The target is a putative porin from Pectinatus frisingensis, or possibly one domain of it. The site is the stretch of beta strand at its C-terminal end, together with a neighbouring loop.

Target sequence: MILQLFGIYAKSDMDAYTAYLGDDQSKAYDMTIKYKNASPAQAGSWDIYASYRYLGQFATISPTYHISGRDTKGLEIGADYVPDKNILTMLEYYKGKRLSADYGHNPADYNGIYSRIEFFF

Starting design, a 75-residue minibinder: GKYRAALELLYDSDDDEFYIALGAGPADVEPPPITPENFDELARHPSYIKVGRASRPEALELMAEFFELAARIIQ

Predicted starting complex, target first:
Amino acid sequence: MILQLFGIYAKSDMDAYTAYLGDDQSKAYDMTIKYKNASPAQAGSWDIYASYRYLGQFATISPTYHISGRDTKGLEIGADYVPDKNILTMLEYYKGKRLSADYGHNPADYNGIYSRIEFFF
Amino acid sequence: GKYRAALELLYDSDDDEFYIALGAGPADVEPPPITPENFDELARHPSYIKVGRASRPEALELMAEFFELAARIIQ
């Protein structure tokens, strides 16, 4: 597998709260592109991926979304690497902004770093 | 069956803090990524040994300790 593209969209019934919070808080979507596929069984394997994510405060999406919290929109890039069999490492960077900006204010920057190291035994 | 152990580290610019989770579980179940929203729930999960916030120096120290422990387990 060389190149993958996938996406998700969700919307809640909380439309009434959208107008007072700035950007629409009832929607969430994620579009992801991934190159290659790391496997813990294959030393030296790796992959890289990038996502654009919009995650409203009231959208009904699984809480398993990465480093960006609710009330954000932005870009996430990441990579997986298997330095040795049964060792899987991951690093992600998110650069984005809060959706909840008062009219007349720039959205606050929101950034994050997520890392995970796993050992299989 | 086989198992996996995981160390997760999250830096969140709003809090300017690190969130850390250390746990173990079945090899075929990927641990959920920690987030500021789920952190308290994960702290109560029986598979998690440590879940908490840490300063930058504390987070780096814990990562080093995790690598050392994992190397001994794999041997």

None of these binders has been made or tested, so structures and outcomes alike are predictions. The binder's first strand pairs backbone to backbone with the target from Asn111 to Phe121, with loops and a helix adding side contacts. Changes are always to the binder, and each mutant is compared with the template, meaning the best design so far.

The first mutant combines Y11R, E30Y, F67M and I74M. Binder Tyr11 pairs with target Ile113, Glu30 forms a salt bridge with target Arg116, and Phe67 and Ile74 cover the target's Ile117, Ile87 and Phe119. Predicted binding is far weaker than the template's. No reliable pose emerges, so blame is hard to assign, though removing a charge pair while reshaping hydrophobic contacts could be costly.

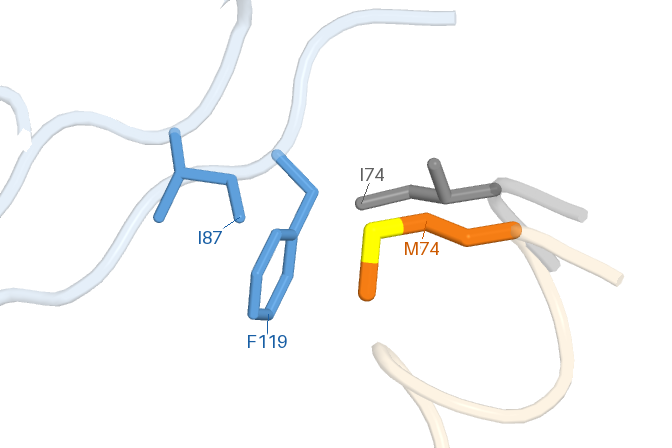
I74M overlaid on the earlier pose near target Ile87 and Phe119, with the old side chain gray, the new one orange and target residues blue. In every panel, a dashed line is a polar contact in that particular model; a bond that most other predictions lack is treated as absent in the text.

Next come L7A and L9F, at leucines that pair through their backbones with target Ile117 and Ser115. When they are modeled, the complex is about as stable as before, and the template stays. Both backbone hydrogen bonds survive, and Phe9 also rests against Ser115. These positions seem to tolerate different sizes of nonpolar side chain.

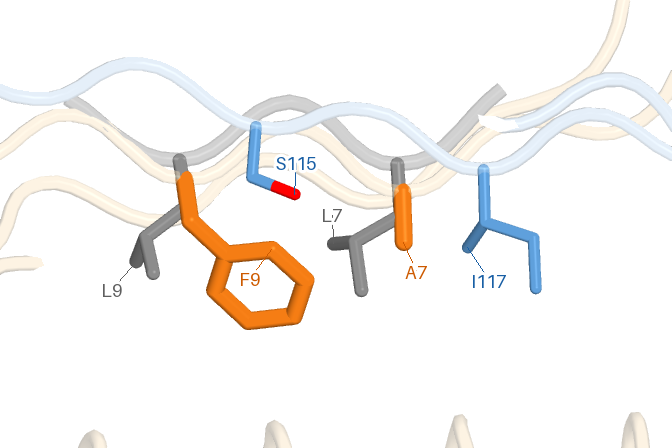
L9F and L7A with target Ser115 and Ile117.

L9T, Y11D, D12T and S13M alter residues that hydrogen-bond to the target's Ser115, Ile113, Tyr110 and Asn111, respectively. Interaction is predicted to be strongly disfavoured, with no dependable placement of the binder. Aspartate is a poor strand former and may disturb the pairing, but it isn't tested alone.

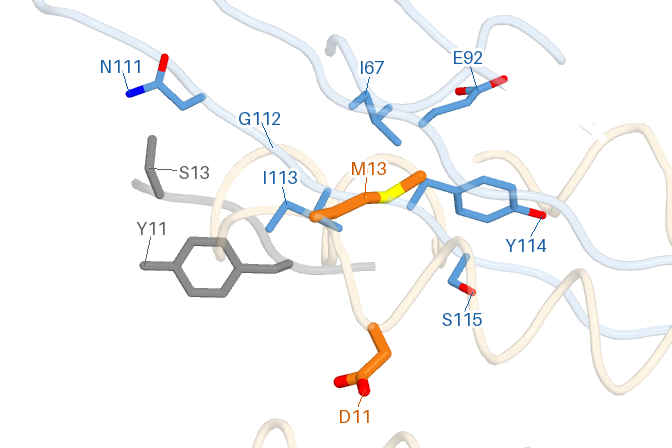
S13M and Y11D overlaid on the earlier pose, around target Asn111 to Ser115.

A5D, L7H, L9R and D14Q replace three residues paired with target Phe119, Ile117 and Ser115, plus an aspartate bridged to target Arg98. Predicted binding deteriorates sharply. The pose is again uncertain. Polar groups along a nonpolar strand face are plausible culprits, as is the missing acid.

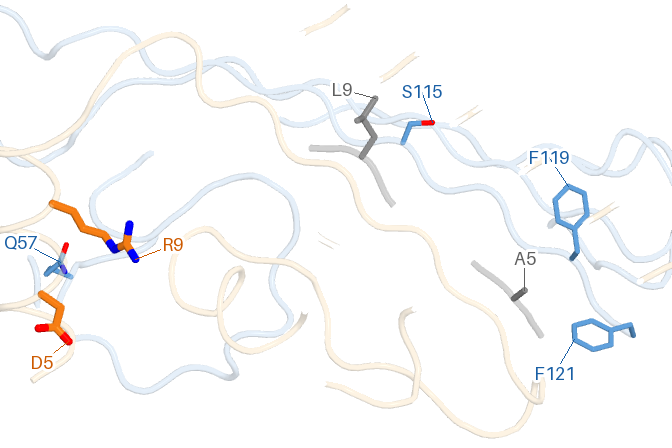
L9R and A5D overlaid on the earlier pose, near target Ser115, Phe119 and Phe121.

Now take R4Y, L10R, D14N and E37K. Binder Arg4 and Asp14 form salt bridges with target Glu118 and Arg98, Leu10 lies against target Ile67 and Tyr114, and Glu37 has no lasting contact. Predicted affinity decreases. The binder shifts, and Arg10 hydrogen-bonds to target Tyr110 and the Ile67 backbone. That apparently cannot offset losing both salt bridges, along with the one from binder Glu30 to target Arg116.

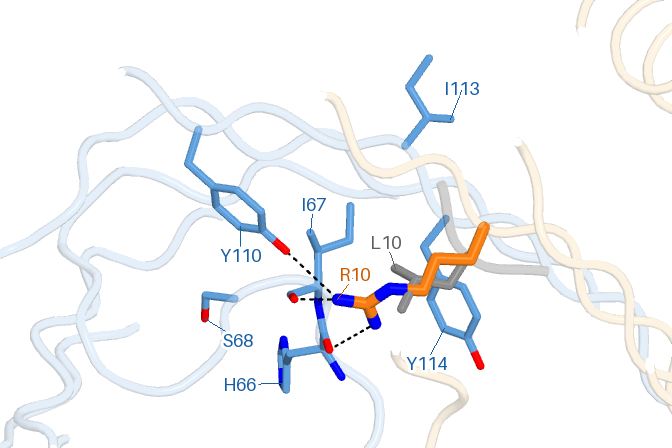
L10R with target Ile67, Tyr110 and Tyr114.

E8D and D14E shorten one acid and lengthen another. Binder Glu8 touches target Tyr114 and Arg116, while Asp14 meets target Arg98 and Tyr110. Predicted binding is far stronger, and this becomes the template. Asp8 keeps the hydrogen bond to Tyr114 and adds a salt bridge to Arg116, while Glu14 keeps its bridge and now lies along Arg98. Binder Tyr48 and the Ile34 backbone also gain hydrogen bonds to Arg116 and Tyr114, respectively. Better-matched reach is a likely explanation, though the two changes share the credit.

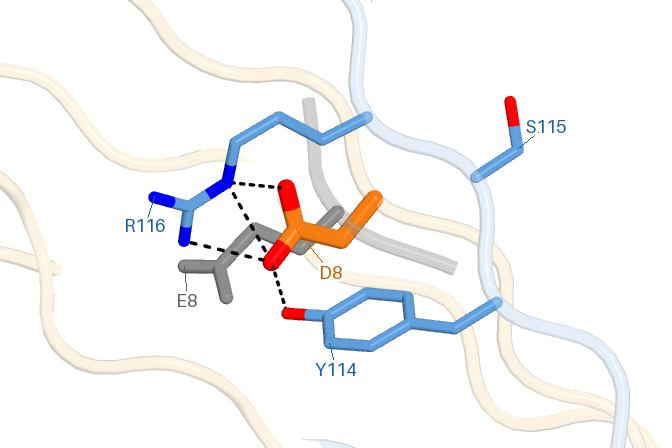
E8D with target Tyr114, Ser115 and Arg116.

The next mutant carries A5R, E14D, I34N and E37D. Binder Ala5 pairs with target Phe119, Glu14 bridges to Arg98, Ile34 holds Tyr114, and Glu37 bonds to the target's Arg70 backbone. The modeled complex is greatly destabilized. Arg5 still pairs, and both shortened acids keep their polar contacts, but Asn34 only grazes Tyr114. Losing that grip is the clearest suspect.

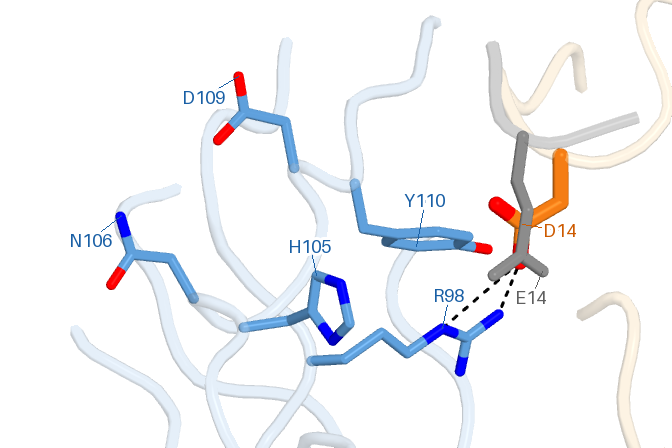
E14D with target Arg98 and Tyr110.

Then there are Y11F, D12L, K50R and A70L. Binder Tyr11 pairs with target Ile113, Asp12 now just brushes Tyr110 and Asn111, and Lys50 and Ala70 have no regular partner. Interaction is predicted to be favoured, so all four carry forward. Leu12 settles against target Tyr110 and Leu70 against target Phe119, while Phe11 keeps the pairing and Arg50 makes no lasting contact. Covering two aromatic rings with leucines probably helps, although neither is isolated.

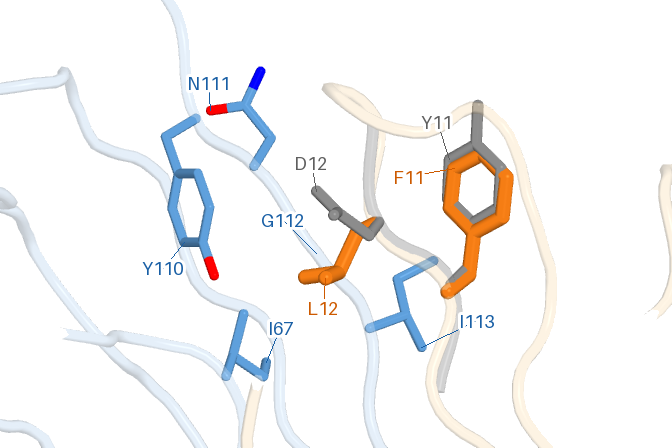
Y11F and D12L with target Tyr110, Asn111 and Ile113.

L9I and E30D involve the binder residue paired with target Ser115 and an acid bridged to target Arg116, close to Glu118. Predicted binding is essentially unchanged, and the template stays. The pairing, the bridge and the nearness of like charges all persist, as suits such conservative changes.

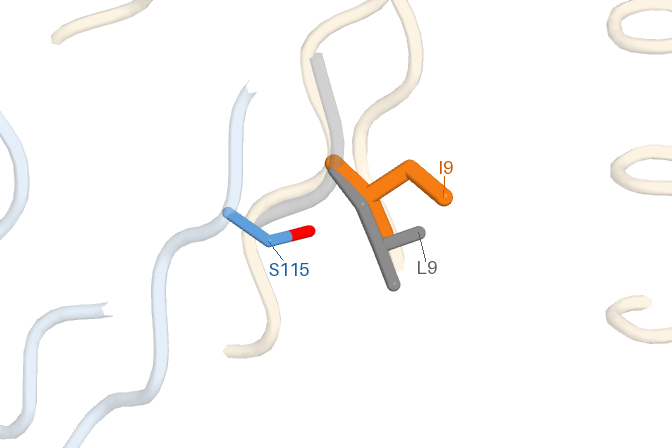
L9I with target Ser115.

Consider L7F, D8G, A27L and E30G. Binder Leu7 pairs with target Ile117, Ala27 skims Phe120, and Asp8 and Glu30 both bridge to Arg116. Predicted affinity falls steeply. Phe7 still pairs and Leu27 reaches Phe120, but both bridges disappear, as do the hydrogen bonds from positions 8 and 34 to target Tyr114. Stripping Arg116 of its acidic partners probably hurts, and glycine may also loosen the strand.

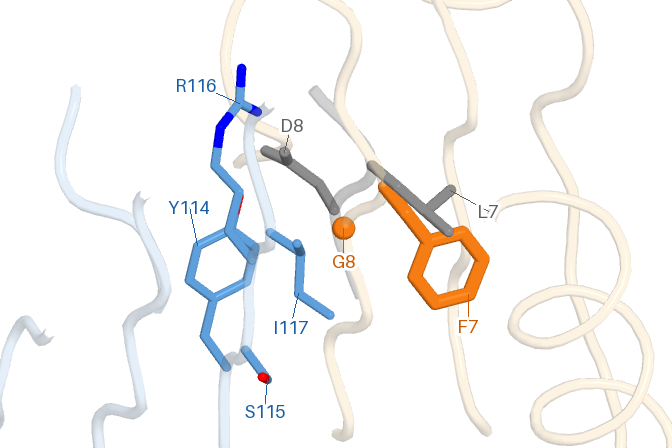
D8G and L7F with target Tyr114 to Ile117.

R4F and I34T replace an arginine touching target Glu118 and Phe120 and an isoleucine holding target Tyr114. Predicted binding is much weaker than the template's. Phe4 retains the Phe120 contact but cannot form a salt bridge, and Thr34 hardly reaches Tyr114. The binder's Pro31 also loses its backbone bond to Arg116, so the loop may be slipping.

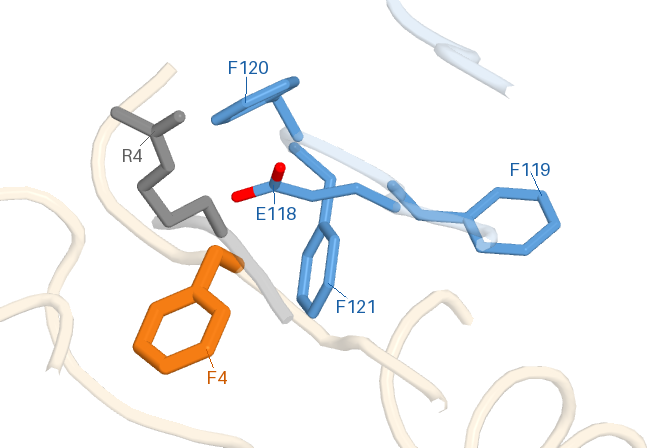
R4F with target Glu118 to Phe121.

With L10E and E14R, the old residues are a leucine against target Ile67 and Tyr114 and a glutamate bridged to target Arg98. The modeled complex is heavily destabilized. Glu10 keeps only Tyr114, and Arg14 puts a positive charge beside Arg98. Lost hydrophobic cover and charge repulsion probably both contribute.

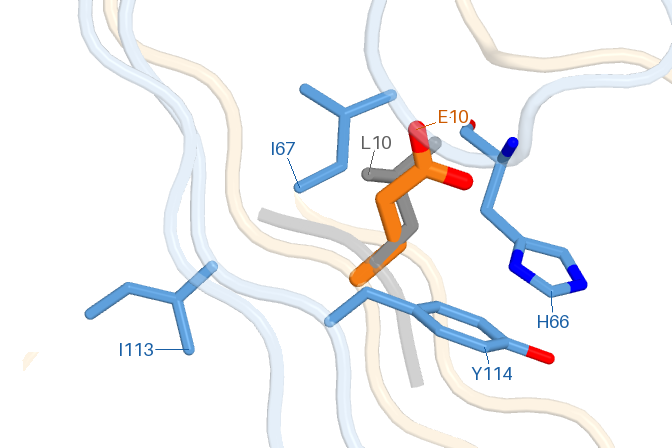
L10E with target Ile67 and Tyr114.

Another mutant has R4E, L7K, P33T and Y48L. Those binder residues contact the target's Glu118 and Phe120, Ile117, His66, and Arg116, respectively. Interaction is predicted to be strongly disfavoured. The binder moves, and positions 4, 7 and 48 disengage, although Thr33 finds the backbone of target Tyr65. An acid facing Glu118 and a lysine on the nonpolar face could each upset the strand pairing.

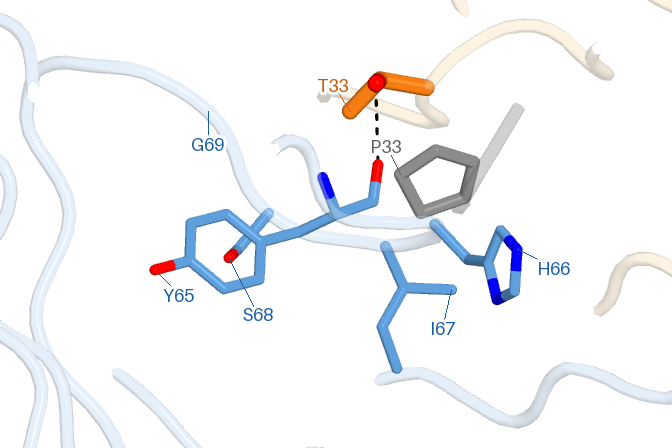
P33T near target Tyr65 and His66, with the old binder overlaid on the new pose.

For F11L, A27S, P31D and L70F, the starting contacts are backbone bonds from Phe11 and Pro31 to target Ile113 and Arg116, a faint touch from Ala27 to Phe120, and Leu70 against Phe119. Predicted binding deteriorates greatly. Leu11 still pairs and Phe70 reaches both Phe119 and Phe121, yet Asp31 loses the bond to Arg116 and binder Glu30 loses its bridge. The proline may have been holding that loop in shape.

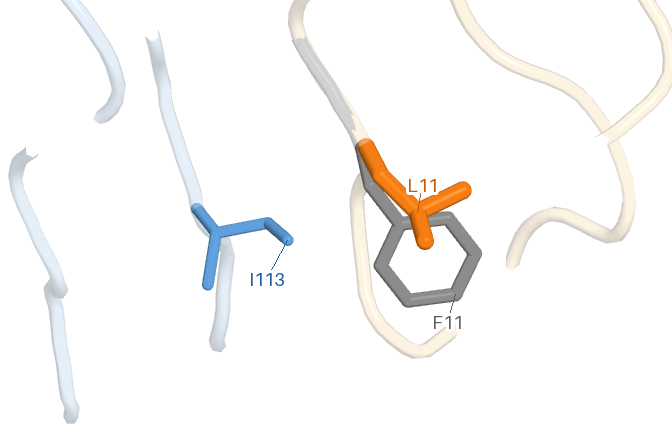
F11L with target Ile113.

L12D and I34L alter the binder residues resting on target Tyr110 and Tyr114. Predicted affinity drops substantially. Asp12 still touches Tyr110 and adds a hydrogen bond, and Leu34 keeps both kinds of contact with Tyr114. Elsewhere, binder Pro36 leaves target Ile67 and binder Ile74 leaves Phe119, but other contacts form. The contacts don't readily explain so large a drop.

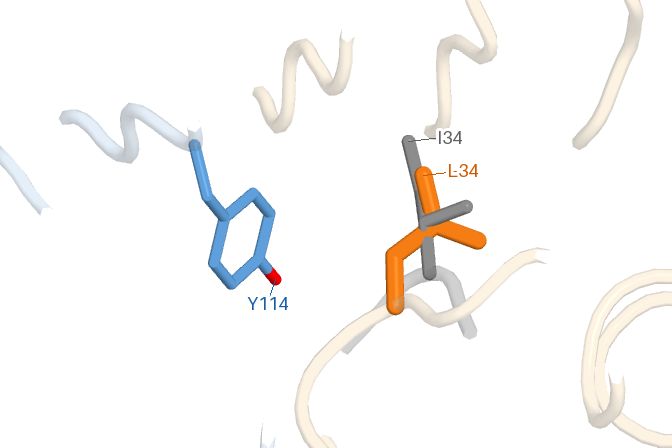
I34L with target Tyr114.

A6V, E14V, P33A and E37K affect residues touching the target's Arg116 and Glu118, Arg98 and Tyr110, His66, and Arg70, respectively. Predicted binding is weaker than the template's. The pose shifts, with Val6 keeping its neighbours and Ala33 only skimming the target loop. Val14 cannot bridge to Arg98, and Lys37 brings a like charge near it, which probably accounts for part of the loss.

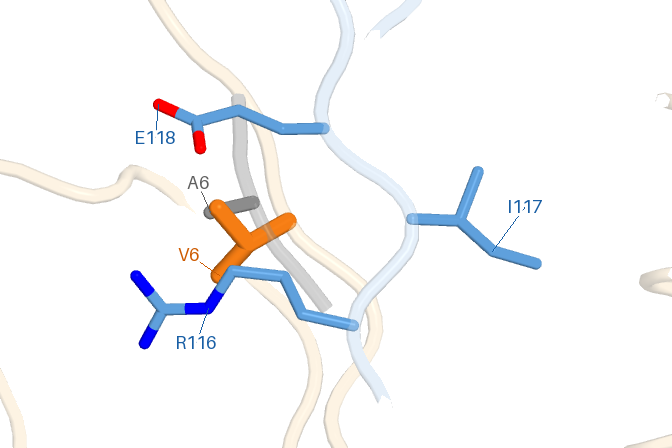
A6V with target Arg116, Ile117 and Glu118.

The best design overall carries E8D, Y11F, D12L, D14E, K50R and A70L. It is predicted to bind far better than the start, with a confidently modeled interface.

Final sequence: GKYRAALDLLFLSEDDEFYIALGAGPADVEPPPITPENFDELARHPSYIRVGRASRPEALELMAEFFELLARIIQ

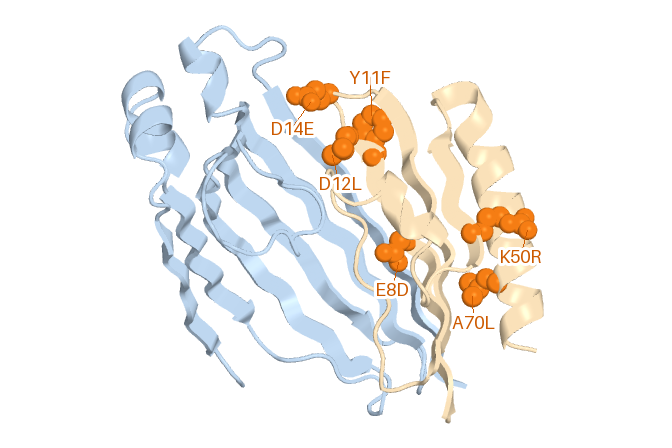
The final complex, with the target pale blue, the binder pale orange and side chains that differ from the start as orange spheres.

What the predictions favor is an unbroken strand pairing, from binder positions 2 to 13, along target Phe121 to Asn111. Keep positions 5, 7, 9 and 11 nonpolar, with some freedom of size at 7 and 9. Match the target's charges with Arg4 for Glu118, Asp8 and either acid at 30 for Arg116, and Glu14 for Arg98. Cover its hydrophobic groups with Leu10 at Ile67 and Tyr114, Leu12 at Tyr110, and Leu70 and Ile74 around Phe119.

In the binder's loop, the predictions favor retaining Pro31 and Ile34, since every mutant replacing either fares much worse, though always alongside other changes. They argue against positive charge near target Arg98, glycine in the pairing strand, and giving up salt bridges for extra packing.